Mutating a nanobody against an electron transfer flavoprotein beta subunit

The target was the electron transfer flavoprotein beta subunit from Actinomycetota.

Target sequence: MRIIVPLKAVPDLVEEIELTDDGTDIDREYLKFVLNEWDDQALEEALLIKDAGDAEVVAVALADDPDIEQALYTAIAKGADGAVKLDRSTDGDAPADTHTRAAVFAAYLKDNPADLVITGVQAPDDLDGQLPPALAAHLGAPHASVVVSVEPADGKVRVRQEFSGGRAADLEMTLPAVVGLQASRQTPRYAPVSKVRAAQQAGGLTDVAVASGDGPPALTVRRIYAPESASHAEMLTGDEDEVADKIIELLRGRGLIKE

Starting nanobody, numbered sequentially along the chain: QVQLQESGGGLVQAGGSLRLSCAASGRIDSRYAMGWFRQAPGKEREFVAAVLLRSGFTYNADSVKGRFTISRDNAKNTVSLQMNSLKPEDTAVYYCAAISSAKGPLGDYEYWGQGTQVTVSS

Folding the sequences together gives this model.
Amino acid sequence: MRIIVPLKAVPDLVEEIELTDDGTDIDREYLKFVLNEWDDQALEEALLIKDAGDAEVVAVALADDPDIEQALYTAIAKGADGAVKLDRSTDGDAPADTHTRAAVFAAYLKDNPADLVITGVQAPDDLDGQLPPALAAHLGAPHASVVVSVEPADGKVRVRQEFSGGRAADLEMTLPAVVGLQASRQTPRYAPVSKVRAAQQAGGLTDVAVASGDGPPALTVRRIYAPESASHAEMLTGDEDEVADKIIELLRGRGLIKE
Amino acid sequence: QVQLQESGGGLVQAGGSLRLSCAASGRIDSRYAMGWFRQAPGKEREFVAAVLLRSGFTYNADSVKGRFTISRDNAKNTVSLQMNSLKPEDTAVYYCAAISSAKGPLGDYEYWGQGTQVTVSS
Repeated sequence: MRIIVPLKAVPDLVEEIELTDDGTDIDREYLKFVLNEWDDQALEEALLIKDAGDAEVVAVALADDPDIEQALYTAIAKGADGAVKLDRSTDGDAPADTHTRAAVFAAYLKDNPADLVITGVQAPDDLDGQLPPALAAHLGAPHASVVVSVEPADGKVRVRQEFSGGRAADLEMTLPAVVGLQASRQTPRYAPVSKVRAAQQAGGLTDVAVASGDGPPALTVRRIYAPESASHAEMLTGDEDEVADKIIELLRGRGLIKE
Repeated sequence: QVQLQESGGGLVQAGGSLRLSCAASGRIDSRYAMGWFRQAPGKEREFVAAVLLRSGFTYNADSVKGRFTISRDNAKNTVSLQMNSLKPEDTAVYYCAAISSAKGPLGDYEYWGQGTQVTVSS
């Protein structure tokens, strides 16, 4: 079976993020970019399926994502069979929104079919979670998001979804299917620096031209701002009676209860 | 018993072309990658190109990209390296090699041929 894993490079959140002068985007000039952690987990799940059976794993990313080549070489070093950069021939420098990304990946997949697409469920710089359903809609394929278990068998895939509140669902989908992975069953494997360098020296990336996903964006960012610095959560310490008294005092001070 | 047999080496003038071939026997099947390495006198063995036998994905070292083309013929269990626009720097012994695709095409190759000499005269 063939498994495609879309990858995204995202800003490294360890550093302070600055805004453009007009407040509509982040200033990328000095940012470091890293692999989206949910995509790293999606890749690990795909590689575990390959390790357990007869599967081929291909990492795919937009060529215009910042620093994406390192993520693709890392995927090869971890055991991916191939890594593909998609050149969407954009006239602008603006990063693709999630809907544009879905359209571009779908264009690739129409010419390069996969049995299973495993995506990260979201990215820290957009938090919209729309890539799995948007991609599936373009492909006319079933999808499941917030998945924590992926088990392919005989033209189908069995998945477990876990939701807030402790709810879970077990689903079975016919292949081809799209899965938005919340967490891999294992911590993502390391790629030794020597193996990443070997992938670079071997020219391990395939360039593919795809139909442009450039149209009017589905979303327009009107403003980005740092949230006002909220007061920290007040730590209430003491025994049960002392903490209870402190809670009552806080509620009373906010006018939420009577004396 | 896996055996890899290279053929097609020889002497060629700069700017010329050669085609190397590697026949695999034994247990080399679609679950393998096959590739070419080369070693010039006094230098370390270096990666040239590889192809995954099932998918056809190829890997090419930067030094040969655009000039060398690796291809596969799974029916004959052979891999070929078409070498165009040859330079004196391409002079080396060329080795065919194979690795299980589970280890990735850039891992430590497990099976090796005896090598074939390619000499490019200026």

All structures and binding effects described here were predicted, and none was measured.

1. The first mutant was Y59T+S101N. In the starting nanobody, Y59 in CDR2 lay against target I76 and G204 and hydrogen-bonded to the backbone of target D81, while the backbone of S101 in CDR3 bonded to target K50. The mutant scored below the start, which remained the running best. It had no reliable pose. Threonine is probably too short to span the surface that tyrosine covered, although either mutation could have caused the drop.

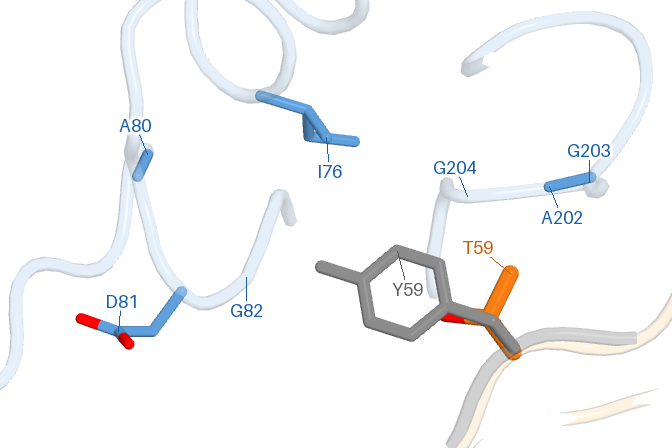
Y59T laid onto the earlier pose near target I76, D81 and G204, with the old side chain gray, the new one orange and target residues blue. Throughout, dashed lines are the polar contacts of just the one model drawn; a bond that most other predictions lack is treated as absent in the text.

2. S55K replaced a CDR2 serine that hydrogen-bonded to target E56. The calculation disfavored it and gave no dependable placement. Lysine might seem a natural partner for glutamate, but target R2 was also nearby, and the site may have suited a short hydroxyl better than a long, positive side chain.

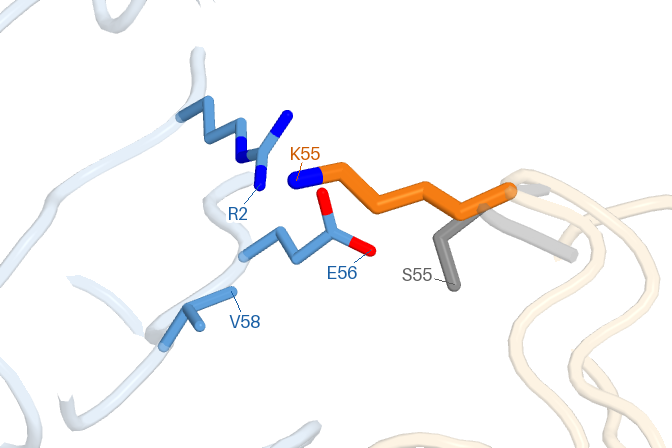
S55K laid onto the earlier pose, beside target R2, E56 and V58.

3. L52N+S101G altered a CDR2 leucine resting on target D81 and the serine whose backbone bonded to target K50. This pair came out behind in the prediction, with its binding geometry uncertain. Asparagine made position 52 polar and glycine made CDR3 potentially more flexible, but their effects could not be separated here.

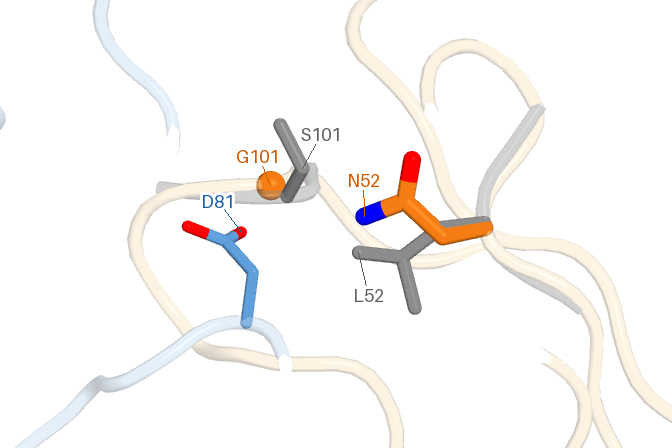
L52N+S101G laid onto the earlier pose, with target D81.

4. S101G was then tried alone, removing the side chain from the residue bonded to target K50. It scored below the running best and could not be placed with confidence. A backbone hydrogen bond needs no side chain, so the cost may have been indirect, perhaps a looser loop among these particular neighbors.

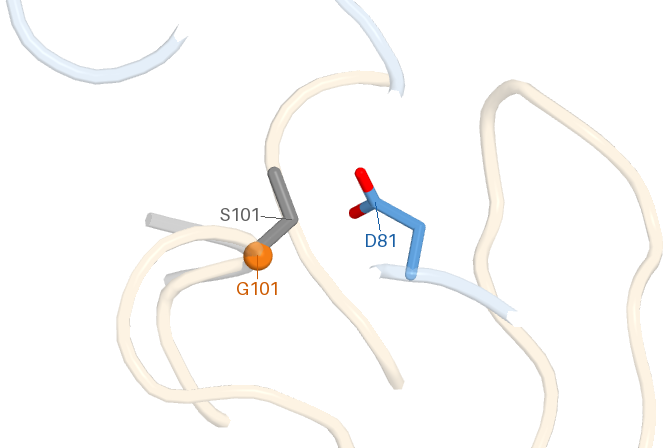
S101G on the earlier pose, with target D81.

5. S101Y put a large aromatic ring at the same position, where the backbone met target K50. It was disfavored by the calculation, and no trustworthy pose emerged. The ring may have been hard to accommodate where the main chain approached the target so closely.

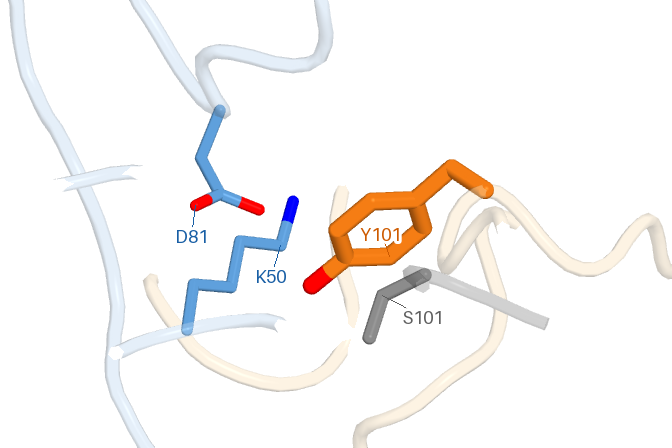
S101Y on the earlier pose, near target K50 and D81.

6. S55T+Y59L+A102D+L106Y changed CDR2 and CDR3 together. Binder S55 had bonded to target E56, and Y59 had contacted target I76, D81 and G204. A102 had grazed target K50, while L106 had rested on target A199 and A202. The mutant came out behind in the prediction, leaving the start as the running best. No convincing pose was found. Losing the ring and hydroxyl of Y59 was one plausible cost among several.

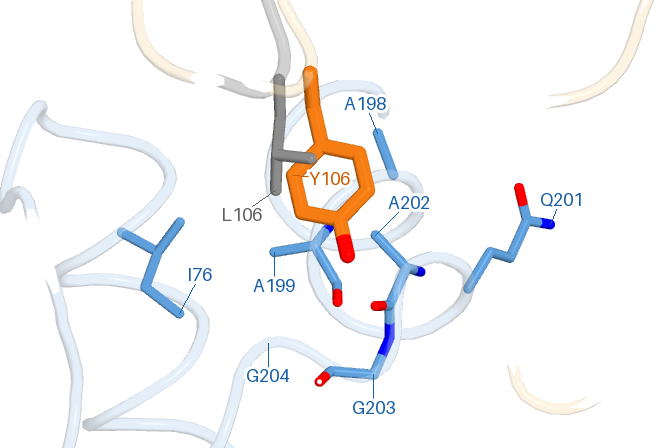
L106Y on the earlier pose, near target I76, A199 and A202.

7. R31K+L52T+S101G+A102S involved all three CDRs. R31 in CDR1 had only brushed target D54, L52 had leaned on target D81, and S101 and A102 had met target K50 through a backbone bond and a glancing contact, respectively. The mutant scored far above the start and became the running best. K31 now lay against target D54, T52 kept the contact with target D81, G101 kept the backbone bond, and S102 lightly touched target K50 and D51. These modest changes did not fully explain so large a gain, and no single mutation could be credited. S101G had been disfavored alone, so its partners apparently either outweighed its cost or changed its effect.

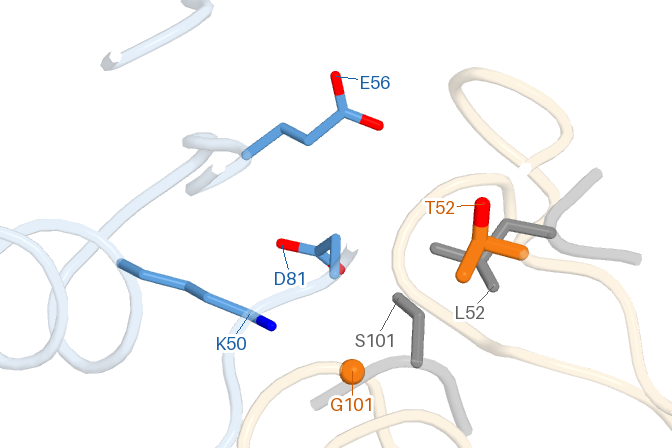
L52T+S101G, with target K50, E56 and D81.

8. S55N exchanged a serine that, in the new running best, bonded to target E56 through both its backbone and its side chain. The calculation strongly disfavored the mutant and left its pose unresolved. Asparagine can form hydrogen bonds too, but it is larger and presents them differently. Together with S55K, this suggested that the site depended on the size and geometry of serine.

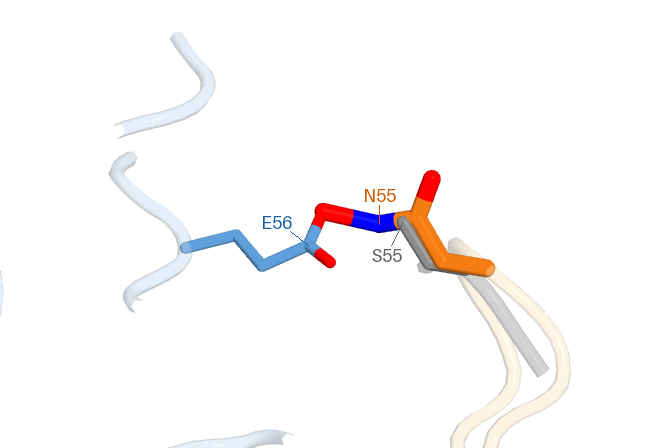
S55N beside target E56.

9. I99G removed a branched CDR3 side chain that had no lasting contact with the target. The mutant came out ahead in the prediction and was carried forward. G99 made no steady contact either, but elsewhere binder D62 gained a backbone-to-backbone bond with target Q201, and binder D29 came near the like-charged target D54. The contacts offered no direct explanation, though glycine may have let the loop, and with it the nanobody, settle differently.

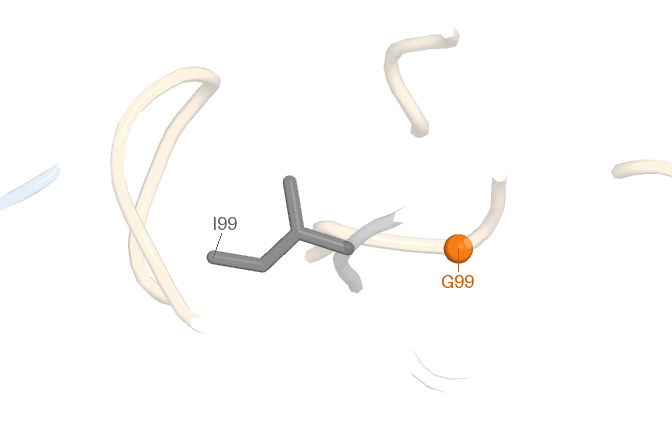
I99G, with no target residue near enough to be drawn.

10. The next mutant was K31W+F57L+Y59R+G104A. K31 had bonded to the backbone of target G53, and F57 in CDR2 had covered target V58, G82 and V84. Y59 had lain against target I76, A202 and G204 while bonding to D81, and G104 had skimmed target K50, G79 and A80. The mutant scored far below the running best and had no reliable pose. Removing both aromatic rings from a largely nonpolar surface was a likely cause, although added bulk at binder positions 31 and 104 could also have mattered.

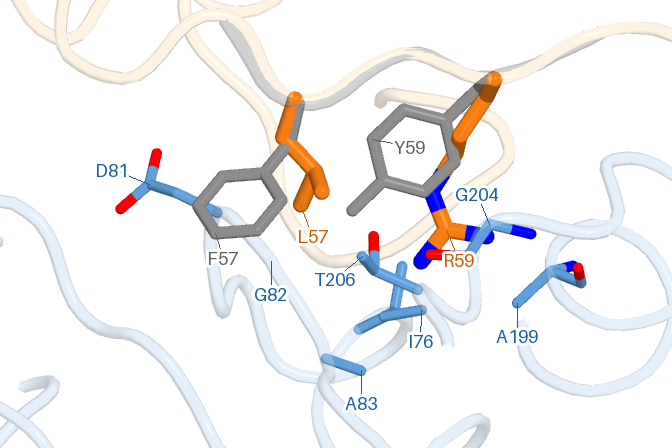
F57L+Y59R on the earlier pose, near target I76, D81, G82 and G204.

11. R54Y+K103G removed two positive charges. Binder R54 in CDR2 had formed a salt bridge with target D54 and leaned on target E56, while K103 in CDR3 had scarcely reached target G79. The calculation favored this mutant, making it the running best. Y54 lay against target R2 and E56, and G103 grazed target A80 and D81. CDR1 engaged target D54 through packing by D29 and backbone bonds from S30 and K31. Meanwhile, binder D62 lost its bond to target Q201, and L106 left target I76 and A199. Replacing the arginine may have opened target D54 to CDR1, but the contribution of K103G was not isolated.

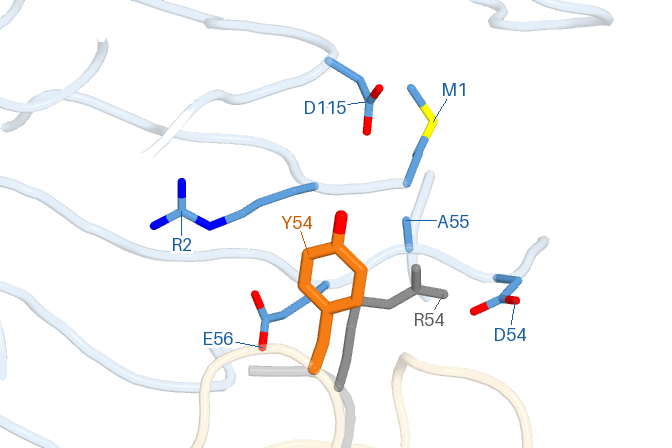
Binder R54Y, with target R2, D54 and E56 among the surrounding residues.

12. K31R+Y54R restored two starting arginines. K31 had contacted target G53 and A55 and hydrogen-bonded to target G53 and D54, while Y54 had rested on target R2 and E56. The mutant came out far behind in the prediction. R31 kept the G53 bond and touched target D54. R54 regained its salt bridge, leaned on target E56 and bonded to the backbone of target M1, and binder P105 reached target A198. However, D29 withdrew from target D54, and S30 lost its backbone bond there. The salt bridge was plausibly worth less than the close fit of CDR1.

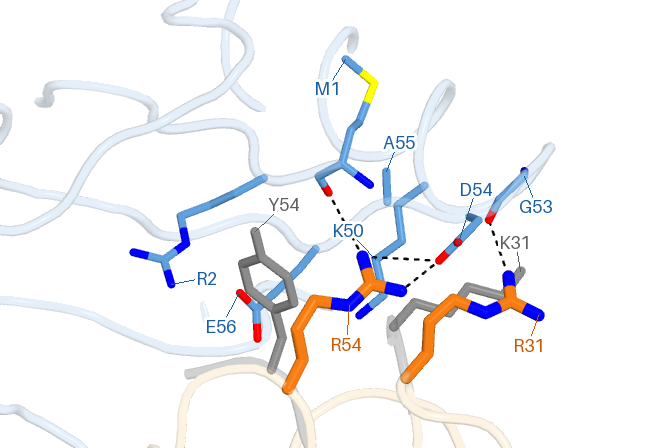
K31R+Y54R, with target M1, R2, G53, D54 and E56.

13. S30D+Y59R+P105S+L106V again spanned all three CDRs. S30 had hydrogen-bonded to target D54, and Y59 had contacted target I76, D81 and A202 through G204. In CDR3, P105 had sat on target A202, and L106 on target A77 and K195. The calculation strongly disfavored the mutant, which could not be placed reliably. D30 may have been repelled by target D54, and the other mutations probably gave up nonpolar packing.

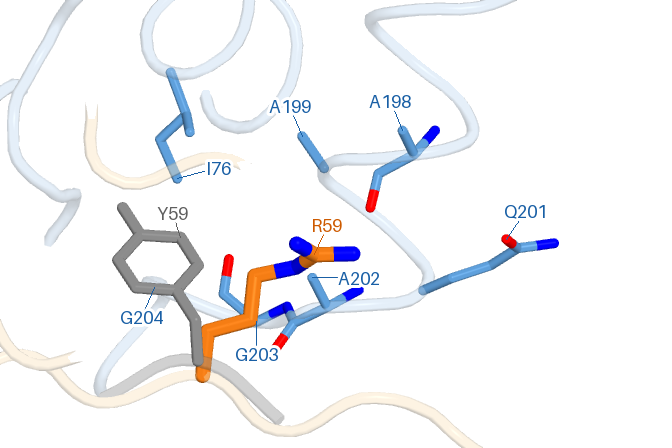
Y59R on the earlier pose, near target I76, A202, G203 and G204.

14. Y54M+Y59S replaced two CDR2 tyrosines, the first lying on target R2 and E56, the second reaching target I76, D81 and A202 through G204. The mutant scored far below the running best. Its pose shifted, with M54 against target D54 and A55, and S59 only brushing target G204 and T206. Binder F47 gained contact with target A202, as did T52 with target E56, but D29 lost its packing and S30 its bonds at target D54. One or both rings probably helped hold the orientation that brought CDR1 into place.

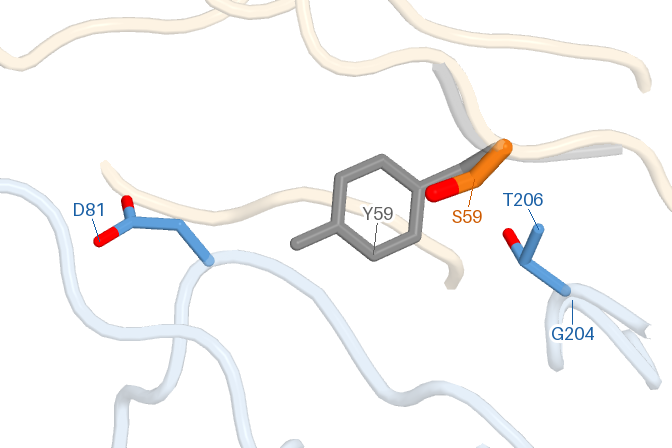
Y59S near target D81, G204 and T206, with the old binder laid onto the new pose.

The best design overall was mutant 11, which carried R31K+L52T+R54Y+I99G+S101G+A102S+K103G. It scored far above the start, and its interface was predicted with confidence.

Final sequence: QVQLQESGGGLVQAGGSLRLSCAASGRIDSKYAMGWFRQAPGKEREFVAAVTLYSGFTYNADSVKGRFTISRDNAKNTVSLQMNSLKPEDTAVYYCAAGSGSGGPLGDYEYWGQGTQVTVSS

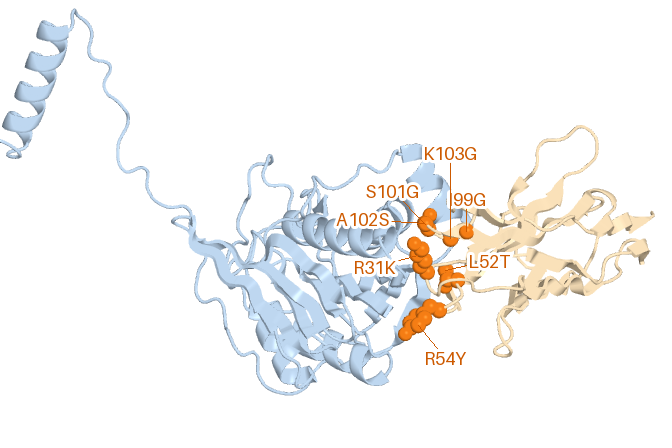
The final complex, with the target pale blue, the binder pale orange and side chains that differ from the start as orange spheres.

Against this target, the predictions favored an aromatic CDR2. F57 covered the nonpolar patch around target V58, G82 and V84, Y59 spanned target I76 and A202 through G204 while bonding to the D81 backbone, and Y54 lay along target R2 and E56. Small hydroxyl side chains suited the acidic sites, with S55 at target E56, S30 at target D54 and T52 at target D81. K31 held the target backbone around G53.

In CDR3, the favored design had small residues at 99 and 101 through 103, with S102 bonding to the backbone of target I76, followed by nonpolar P105 and L106 against the target's helices. Backbone bonds from T58, N60 and G101 to target G204, A202 and K50, respectively, added to the interface.

The predictions disfavored larger residues at binder position 55, the paired return of arginine at 31 and 54, and every mutant that replaced Y59, although that tyrosine was never changed alone. Overall, they appeared to reward close packing and well-placed hydrogen bonds more than simply facing the target's acidic residues with positive charges.